Client: This site mixes the greasy surfaces of a tryptophan, a proline and valines with charged side chains and polar strand backbone. How can a nanobody suit all of them at once? The target is a bacterial type-4 uracil-DNA glycosylase.

Its sequence is: MLETPDRNQLILELKRYLNYLKDMGYDELPLATHLNLNASPPLTSTQTVVTPTSPMAKNPRQKVIKKPASVADSPKGLTGQAGLQAIQKEMGDCTLCKLSKGRKTIVFGSGNPNADLLFIGEGPGADEDEQGLPFVGRAGKKLTEIIEKGMKLSRQDDTYICNIVKCRPPGNRDPEKEEIEACKPFLQKQVQAVRPKVIVALGKPAATTLLGRNVAITKERGNWHEFEGVPLMLTFHPAYLLRAYTLENRQAVMDDMTQVLEALRK

The starting nanobody is: QLQLVESGGGLVQAGGSMRLSCAASGTSSIIYMGWHRQAPGKQRELVAKILGRLIDYDDSVKGRFTISRDNTKNTVYLQMNSLKVEDTAVYYCAAQLIGNSKLDYWGQGTQVTVSS

Consultant: We can compare each mutant with the current lead, the best design so far. All structures and binding outcomes here are computational estimates, with no measurements behind them. Numbering runs sequentially along each chain and follows no antibody scheme.

Client: What happens with N to H at position 100, in CDR3?

Consultant: Binder N100 only grazes target N223. The edit is predicted to strengthen binding, making this mutant the current lead. Histidine touches N223 just as lightly, so the contacts don't explain the gain.

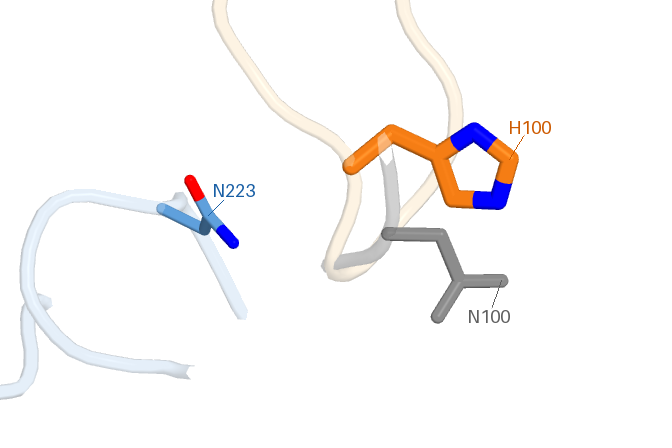
N to H at position 100, with the old side chain gray, the new one orange and target N223 blue. Each close-up shows one of several predicted models, with close polar atoms joined by dashes; the text follows the consensus of the predictions, so the two can differ.

Client: And D to K at position 56, in CDR2?

Consultant: Binder D56 rests against target K266. Predicted affinity decreases, so aspartate stays. The new lysine forms a salt bridge with target E262, but placing a positive charge near target R265 and K266 may cost more than that returns.

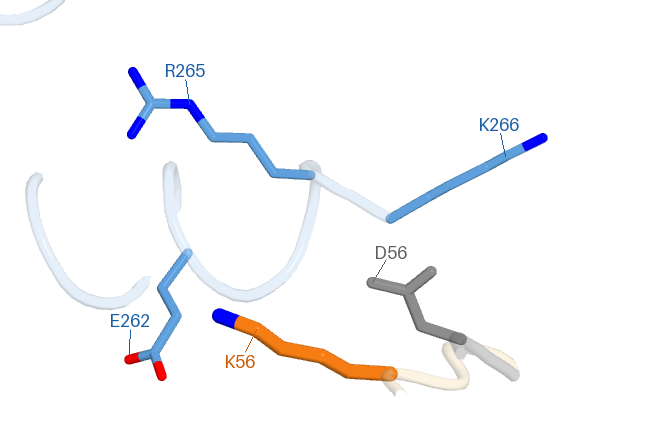
D to K at position 56, beside target E262, R265 and K266.

Client: What about L to D at position 51 with D to E at position 56?

Consultant: In CDR2, L51 lies against target W224 and P231, while D56 meets target K266. This mutant is predicted to bind much worse, and it has no reliable pose. Putting a charge against two nonpolar rings is a plausible cause, though the edits aren't separated.

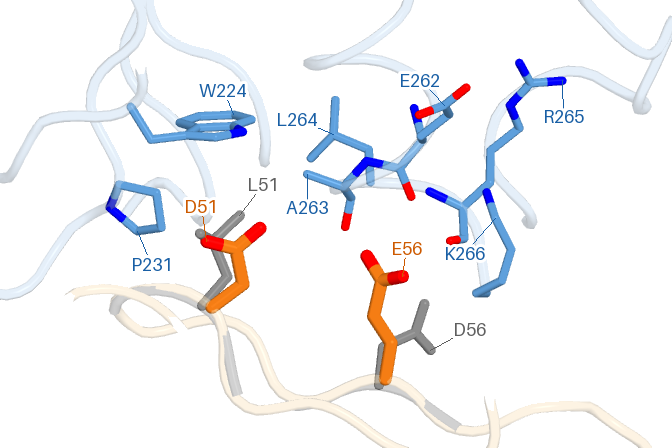
L to D at position 51 and D to E at position 56, overlaid on the earlier pose near target W224, P231 and K266.

Client: Suppose we take L to V at position 51 and Q to K at position 96?

Consultant: Binder L51 covers target W224 and P231, and Q96 in CDR3 brushes that same tryptophan. Predicted binding is greatly reduced, with no dependable placement to inspect. Valine may be too short to span the rings, or the added charge may be unwelcome.

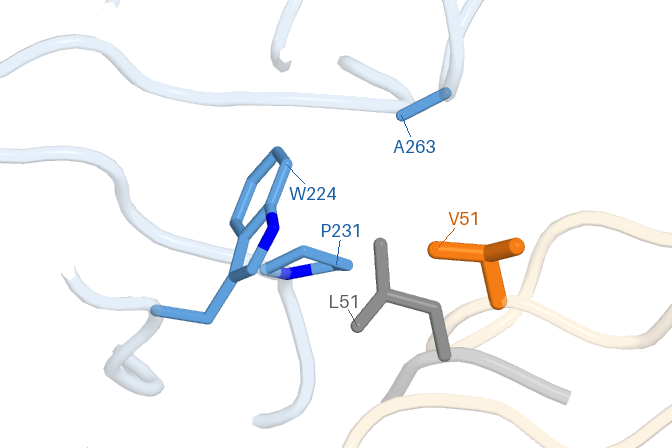
L to V at position 51, with target W224, P231 and A263.

Client: How does L to A at position 51 fare alongside D to G at position 56?

Consultant: These replace the leucine on target W224 and P231 and the aspartate on target K266. The mutant is far inferior by the score. Its contacts are uncertain, but both edits remove side-chain surface, and glycine may also loosen the backbone.

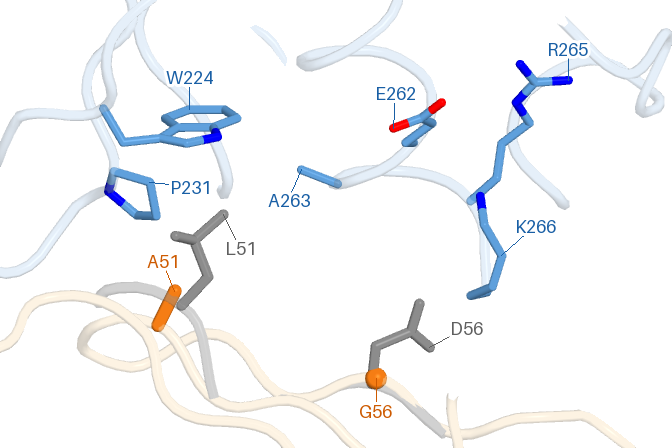
L to A at position 51 and D to G at position 56, overlaid on the earlier pose near target W224, P231 and K266.

Client: What of G to T at position 52 with G to I at position 99?

Consultant: G52 in CDR2 skims target E226, G229 and P231. G99 in CDR3 hydrogen-bonds through its backbone to target N223 and the backbone of target W224. Predicted affinity decreases sharply, and no convincing pose emerges. Either branched side chain could obstruct a close approach that glycine allows.

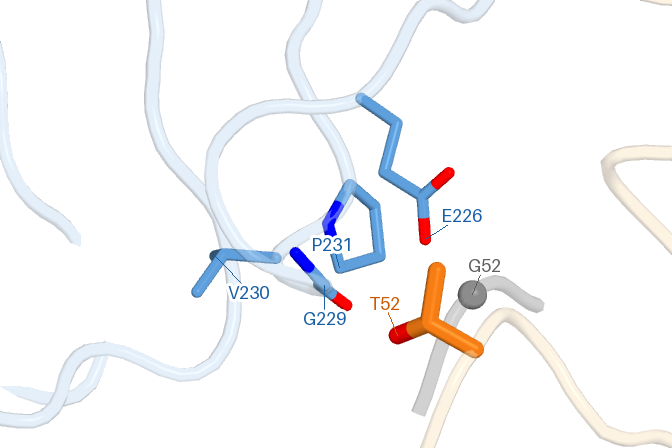
G to T at position 52, overlaid on the earlier pose near target E226, G229 and P231.

Client: And D to H at position 56 with H to L at position 100?

Consultant: Binder D56 leans on target K266, and binder H100 has only glancing contact with target N223. The pair is predicted to weaken binding severely, leaving the placement unresolved. Losing an acid beside the target's basic end may matter, but neither edit can be singled out.

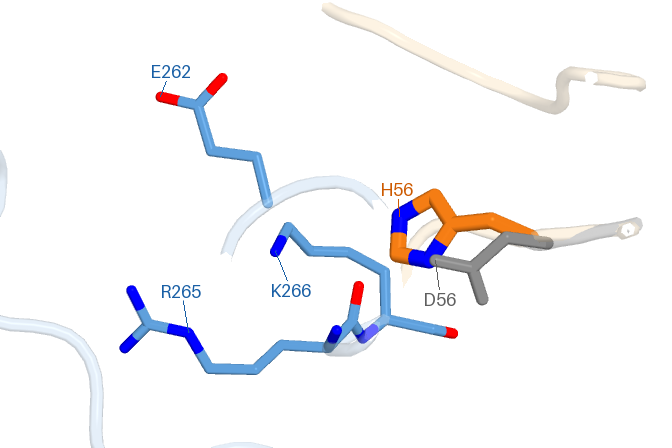
D to H at position 56, overlaid on the earlier pose near target E262, R265 and K266.

Client: What comes of Y to P at position 57 and G to L at position 99?

Consultant: Y57 in CDR2 just reaches target K266, while binder G99 makes its backbone bonds to target N223 and W224. Predicted binding is much reduced, with no trustworthy pose. Proline could distort CDR2, and leucine could crowd the backbone pairing.

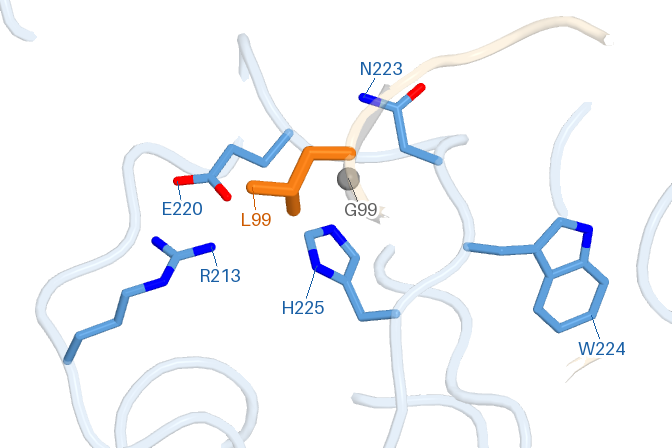
G to L at position 99, overlaid on the earlier pose near target N223, W224 and H225.

Client: How about L to Y at position 51 plus S to Y at position 101?

Consultant: Binder L51 sits on target W224 and P231, and S101 in CDR3 lightly touches target N223. By the score this mutant is far inferior, and its contacts can't be assigned. An aromatic ring may be too bulky at either position.

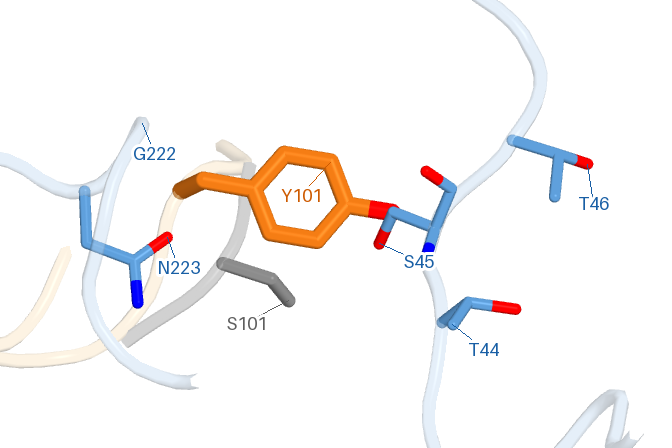
S to Y at position 101, overlaid on the earlier pose near target G222 and N223.

Client: What about I to V at position 31 with R to E at position 53?

Consultant: I31 in CDR1 contacts target W224 and E226. R53 in CDR2 lies along target G229 and V230, pairing backbones with G229. The mutant is predicted to bind far worse and finds no clear pose. Glutamate might be repelled by nearby target E228, while valine might cover less of the tryptophan.

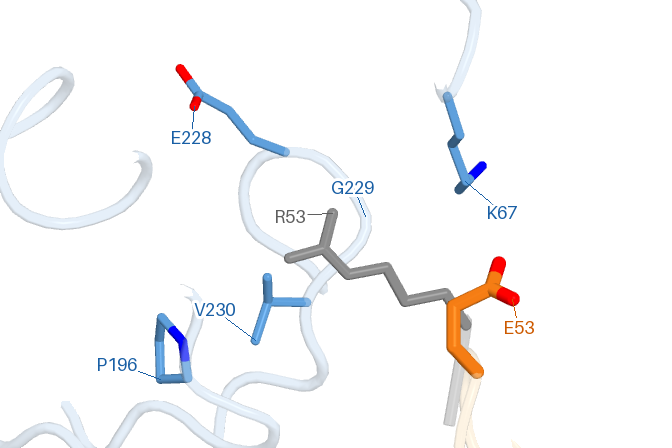
R to E at position 53, with target E228, G229 and V230.

Client: And L to N at position 54 with D to T at position 56?

Consultant: L54 in CDR2 nestles against target K197 and A263, and binder D56 against target K266. Predicted affinity decreases, so the current lead still carries only the histidine edit. The new pose is uncertain; losing either nonpolar contact or negative charge could account for the drop.

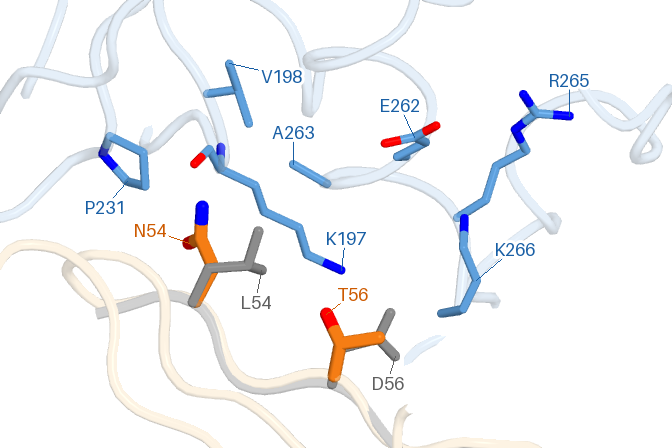
L to N at position 54 and D to T at position 56, overlaid on the earlier pose near target K197, A263 and K266.

Client: What happens with H to L at position 100 and D to F at position 104?

Consultant: Binder H100 grazes target N223, and D104, also in CDR3, has no lasting target contact. Predicted binding is improved, and both edits enter the current lead. Leucine still only grazes N223, and phenylalanine finds no steady partner, but the pose shifts. Binder S101 now rests on target W224 and hydrogen-bonds to its backbone, although binder K102 comes near the similarly charged target R221. The benefit may be indirect, through repositioning of CDR3. Leucine at 100 also appears in the earlier losing pair, which casts suspicion on the histidine at 56 there.

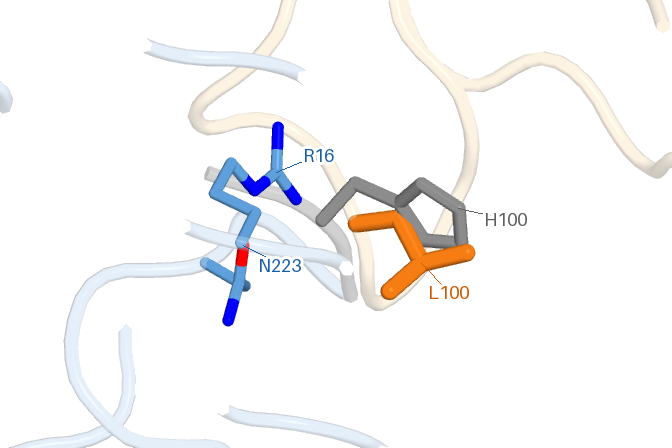
H to L at position 100, with the old binder overlaid on the new pose near target R16 and N223.

Client: From there, what about L to I at position 103 and F to G at position 104?

Consultant: Neither of these CDR3 residues touches the target consistently. The edits are predicted to weaken binding and aren't kept. The pose moves, yet neither replacement makes steady contact, so any explanation, such as glycine making the loop floppier, is tentative.

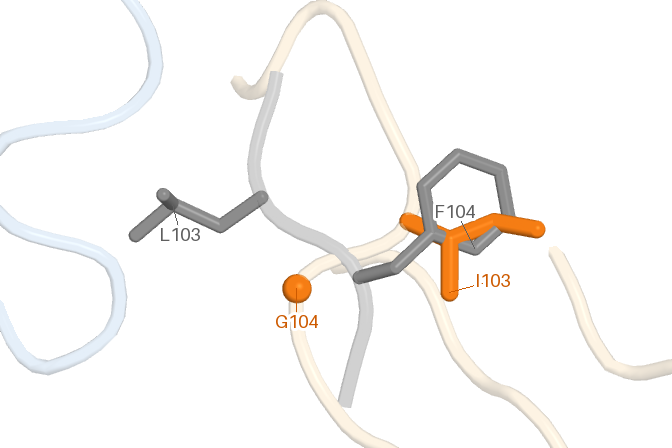
L to I at position 103 and F to G at position 104, with the old binder overlaid on the new pose and no target residue close enough to draw.

Client: And S to Y at position 101 alone?

Consultant: In the current lead, S101 fits against target N223 and W224 and hydrogen-bonds to both. Predicted affinity decreases steeply, so serine stays. No credible pose remains. Here tyrosine alone is responsible, probably because its ring can't fit where serine approaches the target's backbone.

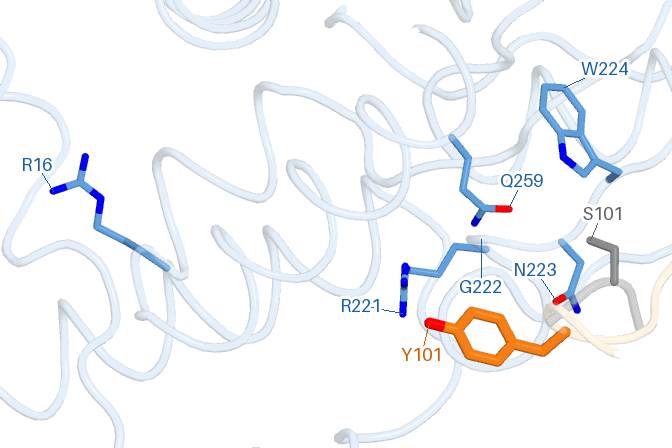
S to Y at position 101, with target G222, N223 and W224.

Client: What about G to A at position 52 with I to L at position 98?

Consultant: Binder G52 skims target E226, G229 and P231, while I98 in CDR3 brushes target W224, H225 and E226. This mutant is predicted to bind better and becomes the current lead. The pose shifts, with binder A52 settling on target P231 and binder L98 on target H225. Both edits seem to firm up marginal contacts, though their shares can't be separated.

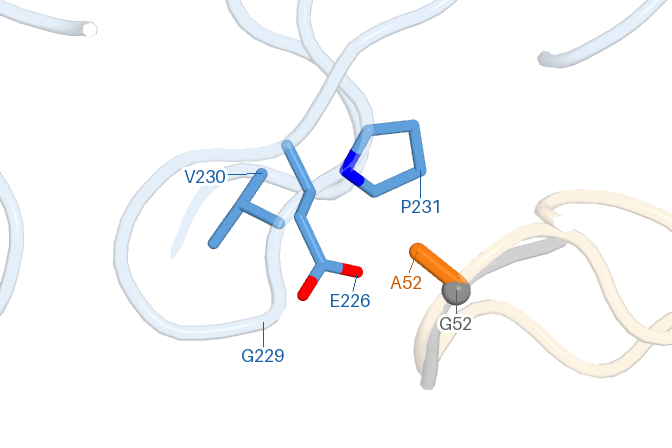
G to A at position 52, with the old binder overlaid on the new pose near target E226, G229 and P231.

Client: Which design is best overall?

Consultant: That one, which is far superior to the start by the score and has a confidently modelled interface. It carries G to A at position 52, I to L at position 98, N to L at position 100 and D to F at position 104.

Its sequence is: QLQLVESGGGLVQAGGSMRLSCAASGTSSIIYMGWHRQAPGKQRELVAKILARLIDYDDSVKGRFTISRDNTKNTVYLQMNSLKVEDTAVYYCAAQLLGLSKLFYWGQGTQVTVSS

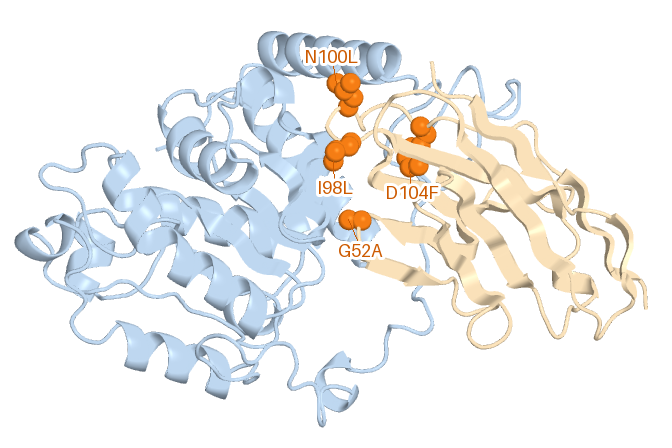
The final complex, with the target pale blue, the binder pale orange and side chains that differ from the start as orange spheres.

Client: So what does this target want from a binder?

Consultant: The predictions favor closely fitted nonpolar side chains: binder I31 and L51 on target W224, binder L51, A52 and L54 around target P231, and binder L98 on target H225. Hydrogen bonds to the target's backbone flank that patch, from binder R53 to target E228 and G229, and from the small binder residues G99 and S101 to target W224. The binder's K49 and K102 also bond to target backbone. Aspartate is favored at binder position 56, which in the final model joins framework D59 in salt bridges to target R265. The binder's L100 and F104 are favored as a pair, apparently indirectly.

The clearest things to avoid in the binder are lysine at 56 and tyrosine at 101. On the less direct evidence of paired edits, the predictions also discourage replacing L51, adding bulk at 99, or putting an acid at 53 or a polar residue at 54.